# Fitting a nanobody to a Gemmata lipoprotein

An arginine stands out at this site on a lipoprotein from Gemmata sp. JC673: a long, charged side chain among mostly uncharged strand residues, beside a proline-rich loop. The structures and binding changes described here were computed, and none was checked by measurement.

Target: MRLRIAFSLALAGALAVAGCGTKGDLAGGQVPVKGKVVGKEGKGVGPLAMRFYPTEPGRSNGTGESAADGTFSAKTSSTVDGLIPGKYKVTLAPLPKPGAAPVPIPAKYADESSSDLIVEVASGKDLTIELK

Starting nanobody: QVQLVESGGGLVQAGGSLRLSCVVSGSISSVEVEGWYRQAPGKQRELVAAIKGKKKIEYVDSVKGRFTISKDNAKKTVYLQMNSLKPEDTADYFCNLFQFHDYFLYVWGQGTQVTVSS

Predicted starting complex, target first:
């Protein structure tokens, strides 16, 4: 019969693949944010919890997590991927992850008032956050 | 002024059980992660078990099915039930509280020693 026509092409192929990647939509001017957190010698640093504070009003805060190799992405919320372009102050803290050691980072990076990590989010630009 | 005090460690034979307690004192609003870490001699400290948010519980693979993390909010206590203990579970065990997204909290207890003899 005719059940196989609707089964194979309209529903399963593209939607099954696309369904795996639909969490974290780009909603309102957000661009993808990818990058790496590195130490003074260029080695990746993580896992870290990350917050992104806009330096200018009119944008939401962002969050991110780095992997053990320092690679990270960022989002505006649990359902909105990416960040609106502009400058952000970044704070960092050791991310609890089973089986992992807490990552030592300078305490100054943990608080918005003391962190000096500034990044500029723009379309098509990968970020590098260097810890001193 | 948040402080954590662990207790319940000790010497136990392989196959035995222990229950660790971490009593939280001081005022706190919310906690993102309550965790138990361990550090064996000469090794790095590792997260063994964590409660993330209200109901998400995670374990390192080596303790799954043997260890259970829980909390009692009325007693401000985080527990680690350790069953079927093995000599490789021998370590100092540390409680940690983590909060980052609303405010910053990162606090450790002094640790409690667990020794599992064969």
């Amino acid at each position: 019969m005719r059940l196989r026509i609707a089964f194979s092409l309209a529903l399963a192929g593209a939607l099954a693949v696309a369904g795996c990647g639909t969490k974290g939509d780009l909603a309102g001017g957000q661009v993808p944010v990818k990058g790496k957190v590195v130490g003074k010698e260029g080695k990746g640093v993580g896992p870290l919890a990350m917050r992104f504070y806009p330096t200018e009003p009119g944008r939401s805060n962002g969050t991110g997590e780095s992997a053990a190799d320092g690679t990270f992405s960022a989002k505006t919320s649990s359902t909105v991927d990416g960040l609106i372009p502009g400058k952000y102050k970044v704070t960092l803290a050791p991310l609890p992850k089973p089986g992992a050691a807490p990552v030592p980072i300078p305490a100054k990076y943990a608080d918005e008032s003391s962190s000096d990590l500034i990044v500029e989010v723009a379309s098509g630009k990968d970020l590098t956050i260097e810890l001193k | 002024q948040v402080q954590l005090v662990e207790s319940g460690g000790g010497l136990v034979q392989a196959g035995g059980s222990l229950r660790l307690s971490c009593v939280v004192s001081g005022s706190i609003s919310s906690v993102e992660v309550e965790g138990w870490y361990r550090q064996a001699p000469g090794k790095q400290r590792e997260l063994v078990a964590a409660i993330k948010g209200k109901k998400k519980i995670e374990y390192v693979d080596s303790v799954k099915g043997r260890f259970t993390i829980s909390k009692d909010n009325a007693k401000k206590t985080v527990y680690l039930q350790m069953n079927s203990l093995k000599p490789e579970d021998t370590a100092d065990y540390f409680c940690n509280l983590f909060q980052f997204h609303d405010y910053f909290l990162y606090v450790w207890g002094q640790g409690t020693q667990v020794t599992v003899s064969s």

Numbering runs sequentially along each chain, without an antibody scheme.

Initially, the binder's CDR3 residue F100 lay on target A49, M50, R51, T91, L92 and A93 (the strand patch), with its backbone hydrogen-bonded to the arginine, R51. Binder F98 and F104 also met target A93, while CDR1, CDR2 and framework residues lined the target loop from P96 to P102. Each trial modified the best design so far, called the template.

## Trial 1: F100->H, Y106->T

Once F100->H and Y106->T were introduced, the nanobody became a much weaker predicted binder. In the template, these CDR3 rings had covered the strand patch and target P94, respectively. The variant could not be placed reliably, so lost hydrophobic contact is only a plausible cause. The template was kept.

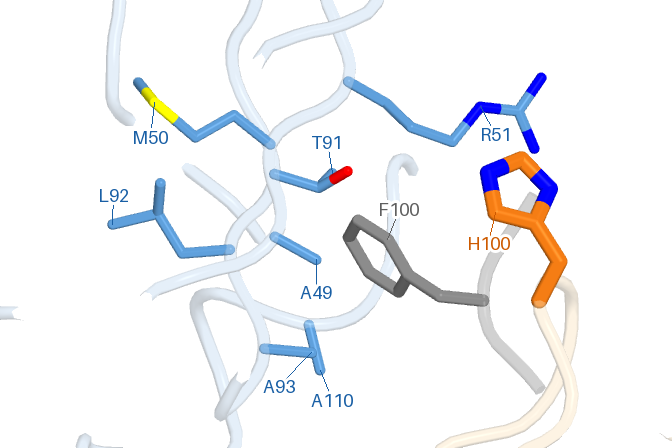
F100->H overlaid on the earlier pose, with the old side chain gray, the new one orange and target residues, including R51 and A93, blue. Only one of the repeated predictions is pictured each time, with dashes for its possible hydrogen bonds; some don't hold up in repeat predictions, and the text doesn't count them.

## Trial 2: F100->D, Y106->K

Carrying F100->D and Y106->K, the binder formed a far weaker modelled interaction than the template. No dependable pose emerged. Burying charges where the rings had sat would probably be costly, and both changes were dropped.

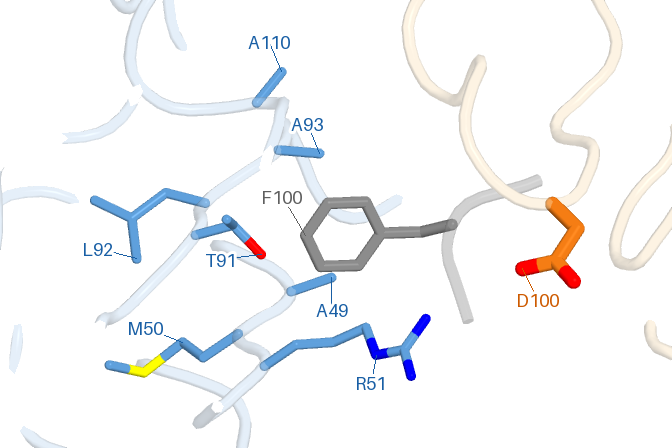
F100->D overlaid on the earlier pose, beside target A49, R51 and A93.

## Trial 3: V33->D, F98->Y, H101->D, F104->Y

Swapping in V33->D, F98->Y, H101->D and F104->Y left a much weaker predicted binder. Binder V33 and F98 had touched target P96, F98 and F104 had met target A93, and H101 had grazed target R51. Added polarity may have suited the proline and alanine poorly, but the pose was too uncertain to tell. Nothing was kept.

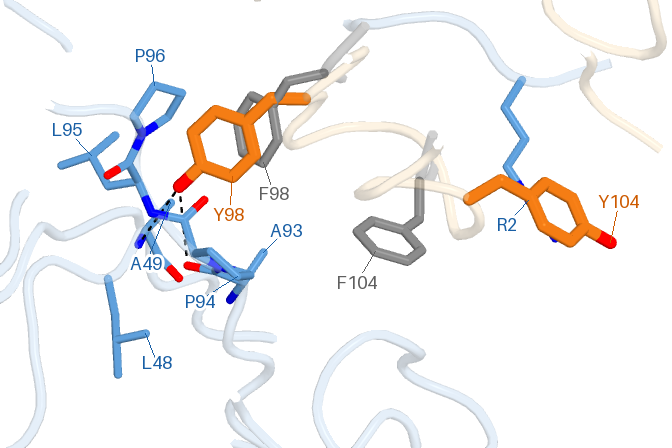
F98->Y and F104->Y with target A93, P94, L95 and P96.

## Trial 4: V31->I, K52->Y

Per the predictions, V31->I with K52->Y appeared to boost binding. Binder position 31, in CDR1, made no lasting contact either way. In CDR2, Y52 hydrogen-bonded to the backbone of target P96 just as the lysine had, so these contacts do not explain the gain.

Both changes entered the template. In its model, binder E32 formed a salt bridge with target R51, and binder F100 also reached target A110.

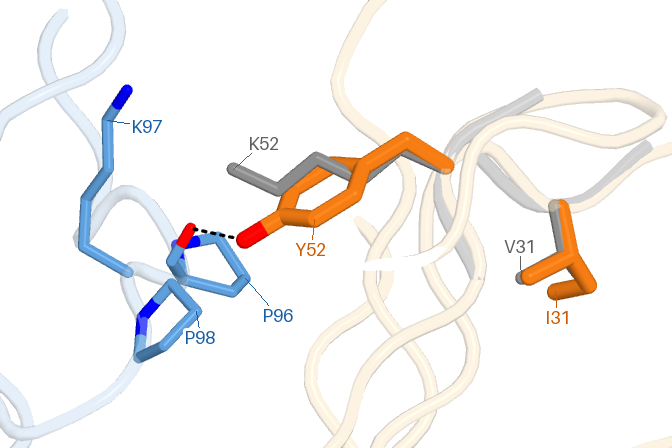
K52->Y and V31->I with target P96, K97 and P98, the old binder overlaid on the new pose.

## Trial 5: S30->N, F100->Y

With S30->N and F100->Y introduced, predicted binding became much weaker. Binder position 30 stayed off the target. Y100 retained target A49 and R51 but lost the rest of the patch and the backbone hydrogen bond, and the binder's E32 salt bridge disappeared. The extra hydroxyl may have kept the ring from sitting as phenylalanine had. The template stood.

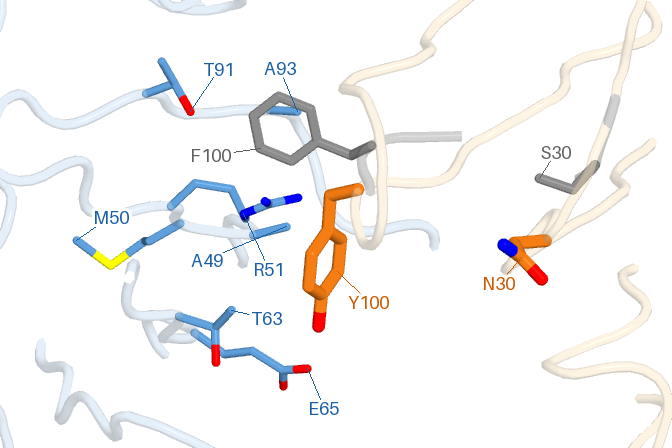
F100->Y and S30->N with target A49, R51, T91 and A93.

## Trial 6: F100->Y, Y103->K

Carrying F100->Y and Y103->K, the binder was predicted to hold the target far more weakly. Binder K103 gained a salt bridge to target D111, and binder F98 and F104 picked up target A49. However, Y100 kept only its backbone hydrogen bond to target R51, and binder E32 again lost its bridge. The new contacts apparently did not repay these losses, and the variant was discarded.

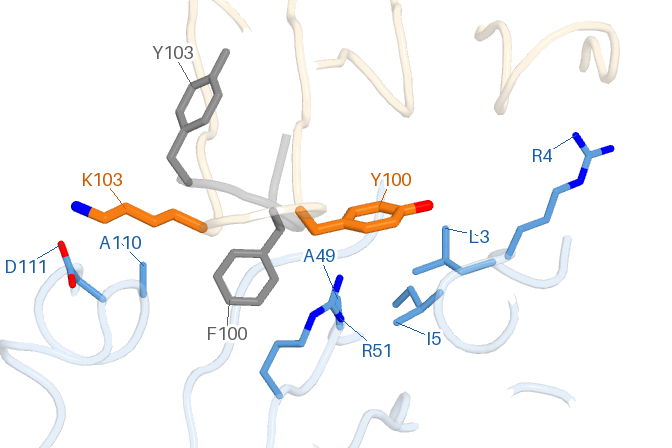
F100->Y and Y103->K with target A49, R51, A110 and D111.

## Trial 7: V33->I, F100->V

Swapping in V33->I and F100->V left computed binding much weaker. Binder I33 still rested on target P96, but V100 reached only target A110, probably being too short to span the patch. Binder F98 also lost target P96, F104 lost target A93, and the E32 bridge broke. Neither change was retained.

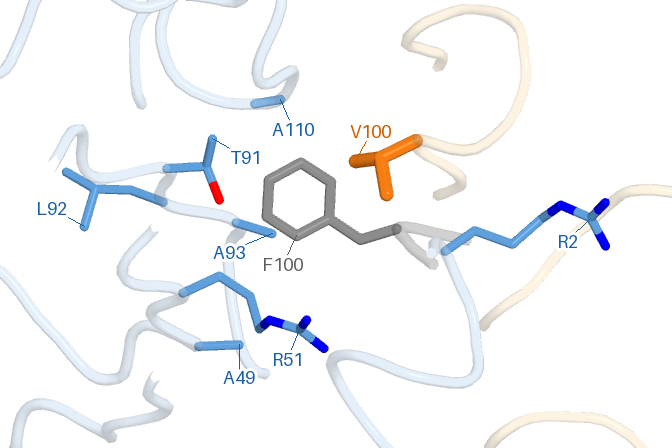
F100->V with target R51, T91, A93 and A110.

## Trial 8: E58->V, F100->L, F104->L

In the calculations, E58->V, F100->L and F104->L appeared to compromise binding severely. Binder E58 had only brushed target P98, whereas the rings had covered the patch and target P94 and A110. Leucine is hydrophobic but lacks a flat face, which may have mattered, though no trustworthy pose was available to show it. The template remained.

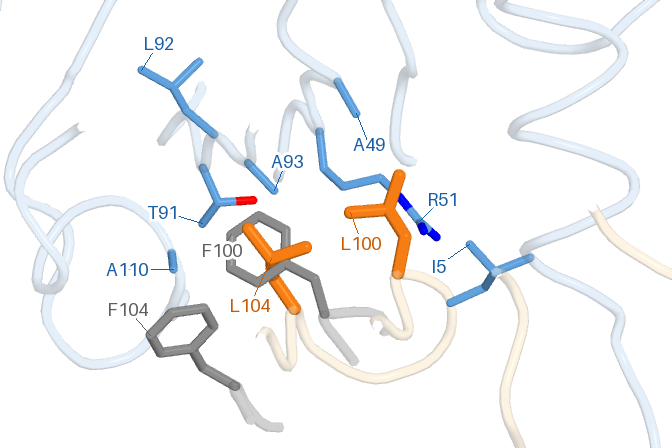
F100->L and F104->L with target A49, R51, A93 and A110.

## Trial 9: K55->W, F98->I

Once K55->W and F98->I were in place, the nanobody became a much weaker binder in the model. Position 55, in CDR2, had no stable contact before or after. Binder I98 kept target P96 but lost A93. The pose shifted, binder F100 stopped resting on target M50 and R51, and the E32 bridge was lost. This suggests that the F98 ring helped position CDR3. Both changes were dropped.

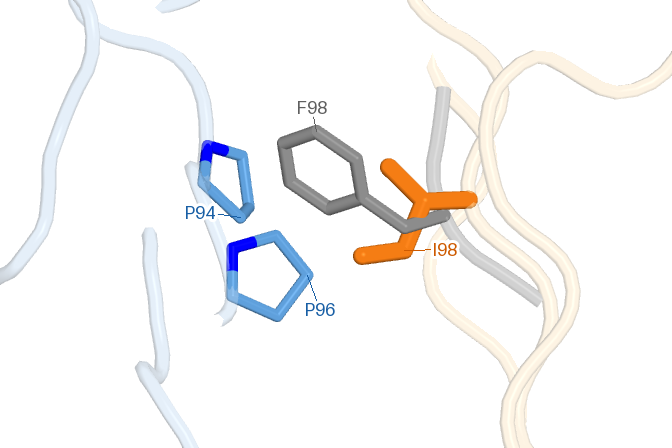
F98->I with target P94 and P96, the old binder overlaid on the new pose.

## Trial 10: K56->T, F100->L, F104->E, Y106->Q

Carrying K56->T, F100->L, F104->E and Y106->Q, the binder formed a far weaker predicted interaction. Binder K56 had made no regular contact, so stripping the CDR3 rings from the patch and target P94 is the likelier cause. The variant's placement was uncertain, and it was set aside.

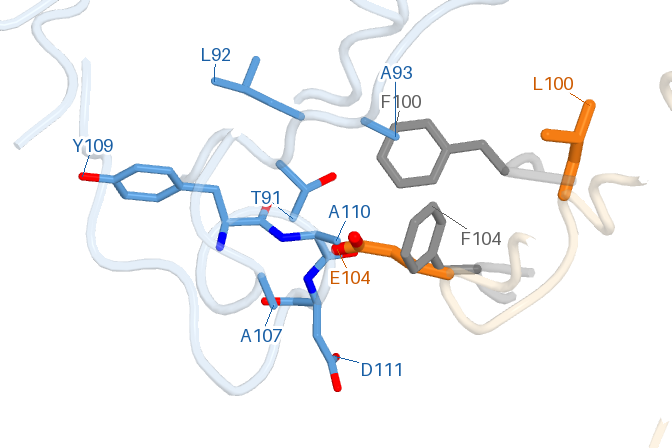
F100->L and F104->E overlaid on the earlier pose, near target T91, A93 and A110.

## Trial 11: F100->H, H101->S

Swapping in F100->H and H101->S left expected binding much weaker. Binder S101 merely skimmed target R51. H100 covered much of the patch and hydrogen-bonded to target T91 and the A110 backbone, yet lost target M50 and R51. Those new bonds perhaps failed to offset the lost contact and the cost of burying a polar ring. The template was unchanged.

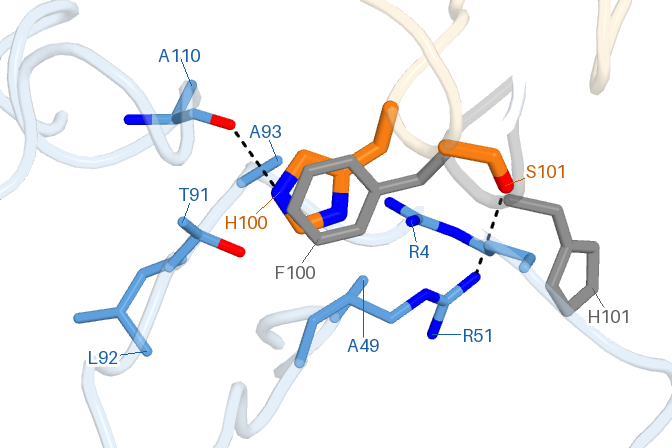
F100->H and H101->S with target R51, T91 and A110.

## Trial 12: Y59->W, F100->L

Per the predictions, Y59->W with F100->L appeared to damage binding badly. Binder Y59, in CDR2, had been at the fringe of target P98, while F100 had covered the patch. As with the earlier leucine variants, no reliable pose resulted, although leucine was never tested alone. Neither change went forward.

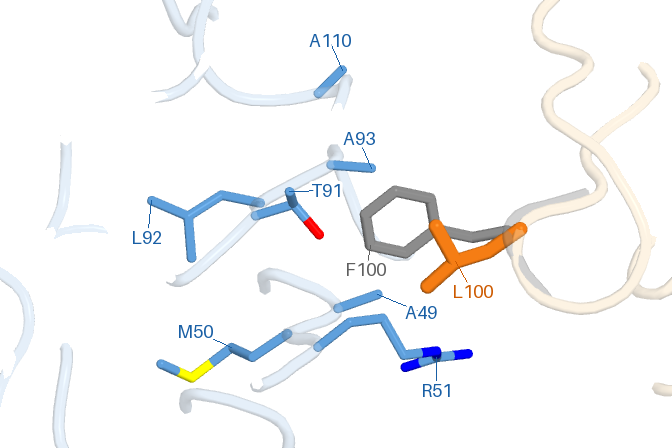
F100->L overlaid on the earlier pose, beside target M50, R51 and A93.

## Trial 13: E32->V, F100->Y, D102->G

Once E32->V, F100->Y and D102->G were introduced, the nanobody became a tighter predicted binder. In a shifted pose, binder Y100 lay against target R51, T91 and E112, hydrogen-bonding to the latter two. Binder G102 made a backbone-to-backbone hydrogen bond with target E112, where aspartate had made no steady contact. V32 gave up the salt bridge and only grazed target R51 and L95.

Binder E58 gained a salt bridge to target K97, although binder K56 also approached that lysine, and some framework contacts fell away. Tyrosine at 100 had fared poorly before, so its companions probably mattered: glycine may have let CDR3 approach target E112 by adding flexibility and removing a repelling charge. All three changes joined the template.

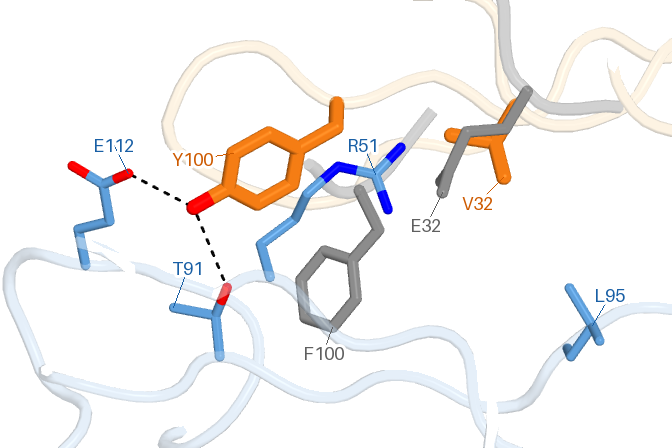
F100->Y and E32->V with target R51, T91, L95 and E112, the old binder overlaid on the new pose.

## Trial 14: S30->N, K55->G, Q99->Y, Y103->K

Carrying S30->N, K55->G, Q99->Y and Y103->K, the binder formed a stronger modelled interaction than the template. Binder N30 lightly touched target R51, while G55 and Y99 made no lasting contact. K103 lay against target D111 as tyrosine had, and its positive charge may have suited that acidic loop.

The pose shifted again, bringing binder K54 near the like-charged target K75 and costing binder Y106 a hydrogen bond to the target P94 backbone. The contacts do not clearly explain the gain. All four changes were carried forward.

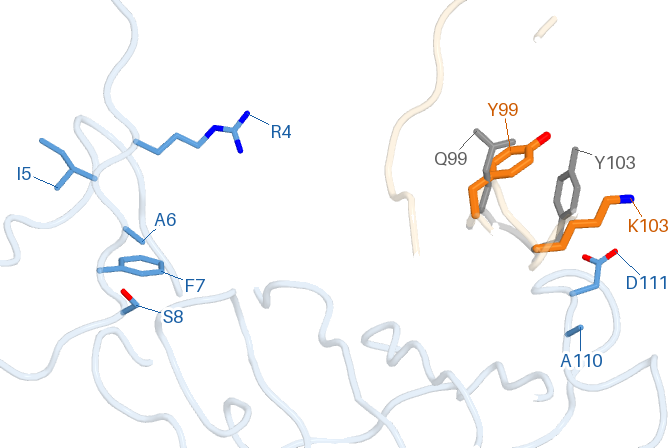
Y103->K and Q99->Y with target residues including A110 and D111.

## Trial 15: V33->F, Y59->S, F104->N

Swapping in V33->F, Y59->S and F104->N left a much weaker predicted binder. Binder F33 still met target P96, and S59 still brushed target P98. By now, the template's F104 was the ring covering the strand patch, with a backbone hydrogen bond to target A110. N104 scarcely reached target R51 and A93, and in the shifted pose binder Y100 lost its hydrogen bond to target T91. Uncovering the patch was the likeliest cause, and the template stayed.

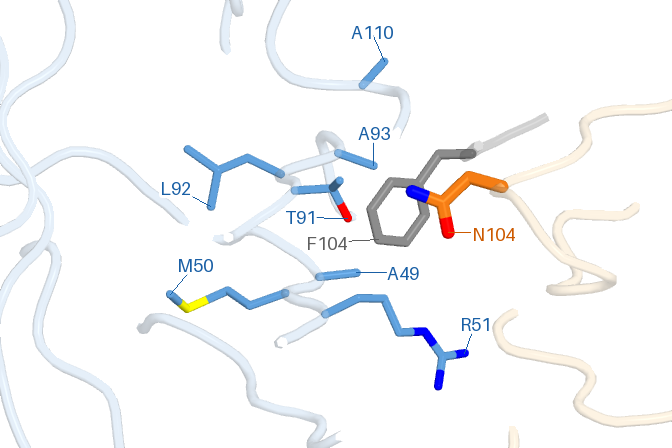
F104->N with target A49, M50, R51, A93 and A110.

## Trial 16: E58->K, Y100->K, F104->D

In the calculations, E58->K, Y100->K and F104->D appeared to compromise binding heavily. The binder took a different pose. Its K58 kept target P98 but lost the bridge to target K97, K100 traded the tyrosine's hydrogen bonds for a glancing contact with target A110, and D104 left the patch. Any of these losses could have contributed, and no change was kept.

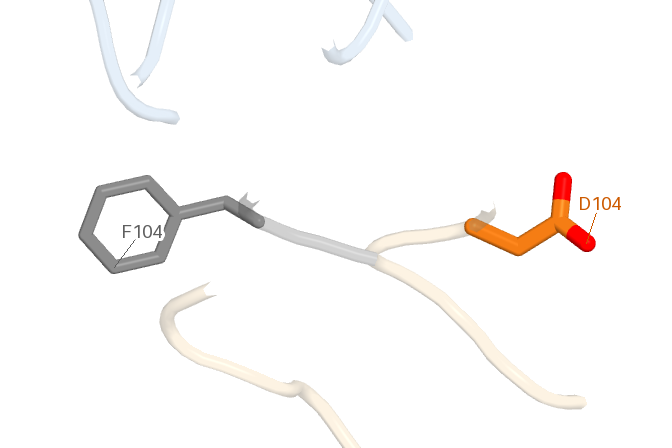
F104->D, with the old binder overlaid on the new pose and no target residue close enough to draw.

## The final design

The best design came from trial 14 and was predicted to bind far better than the start. It carried S30->N, V31->I, E32->V, K52->Y, K55->G, Q99->Y, F100->Y, D102->G and Y103->K.

Final nanobody: QVQLVESGGGLVQAGGSLRLSCVVSGSISNIVVEGWYRQAPGKQRELVAAIYGKGKIEYVDSVKGRFTISKDNAKKTVYLQMNSLKPEDTADYFCNLFYYHGKFLYVWGQGTQVTVSS

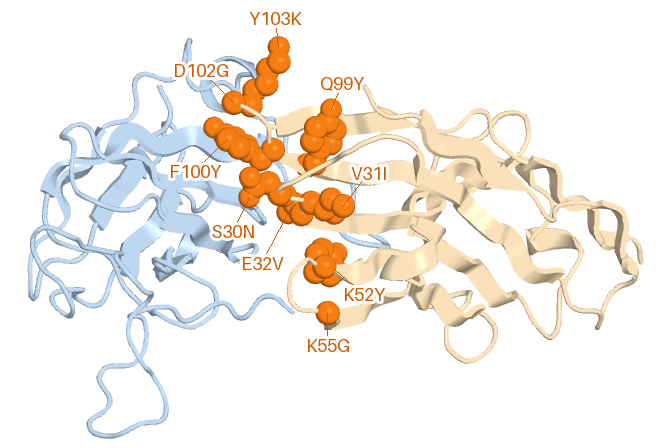
The final complex, with the target pale blue, the binder pale orange and side chains that differ from the start as orange spheres.

## What this target wants

The predictions favored a CDR3 phenylalanine across the strand patch, supplied first by binder position 100 and finally by 104, with binder F98 spanning target A93 and P96. Tyrosine at binder 100 was favored only alongside V32 and G102, ultimately hydrogen-bonding to target Y53, T91 and E112.

Along the target's L95 to P98 loop, the favored binder offered nonpolar V33, L47 and A50, a hydrogen bond from Y52, and acidic E58 opposite target K97. Binder K103 sat against target D111, though its contribution was never isolated.

The predictions argued against aliphatic, small polar or charged replacements for the rings at binder 98, 100 and 104. Every variant with such a change, or with histidine at 100, was computed to bind far more weakly, even when it gained hydrogen bonds.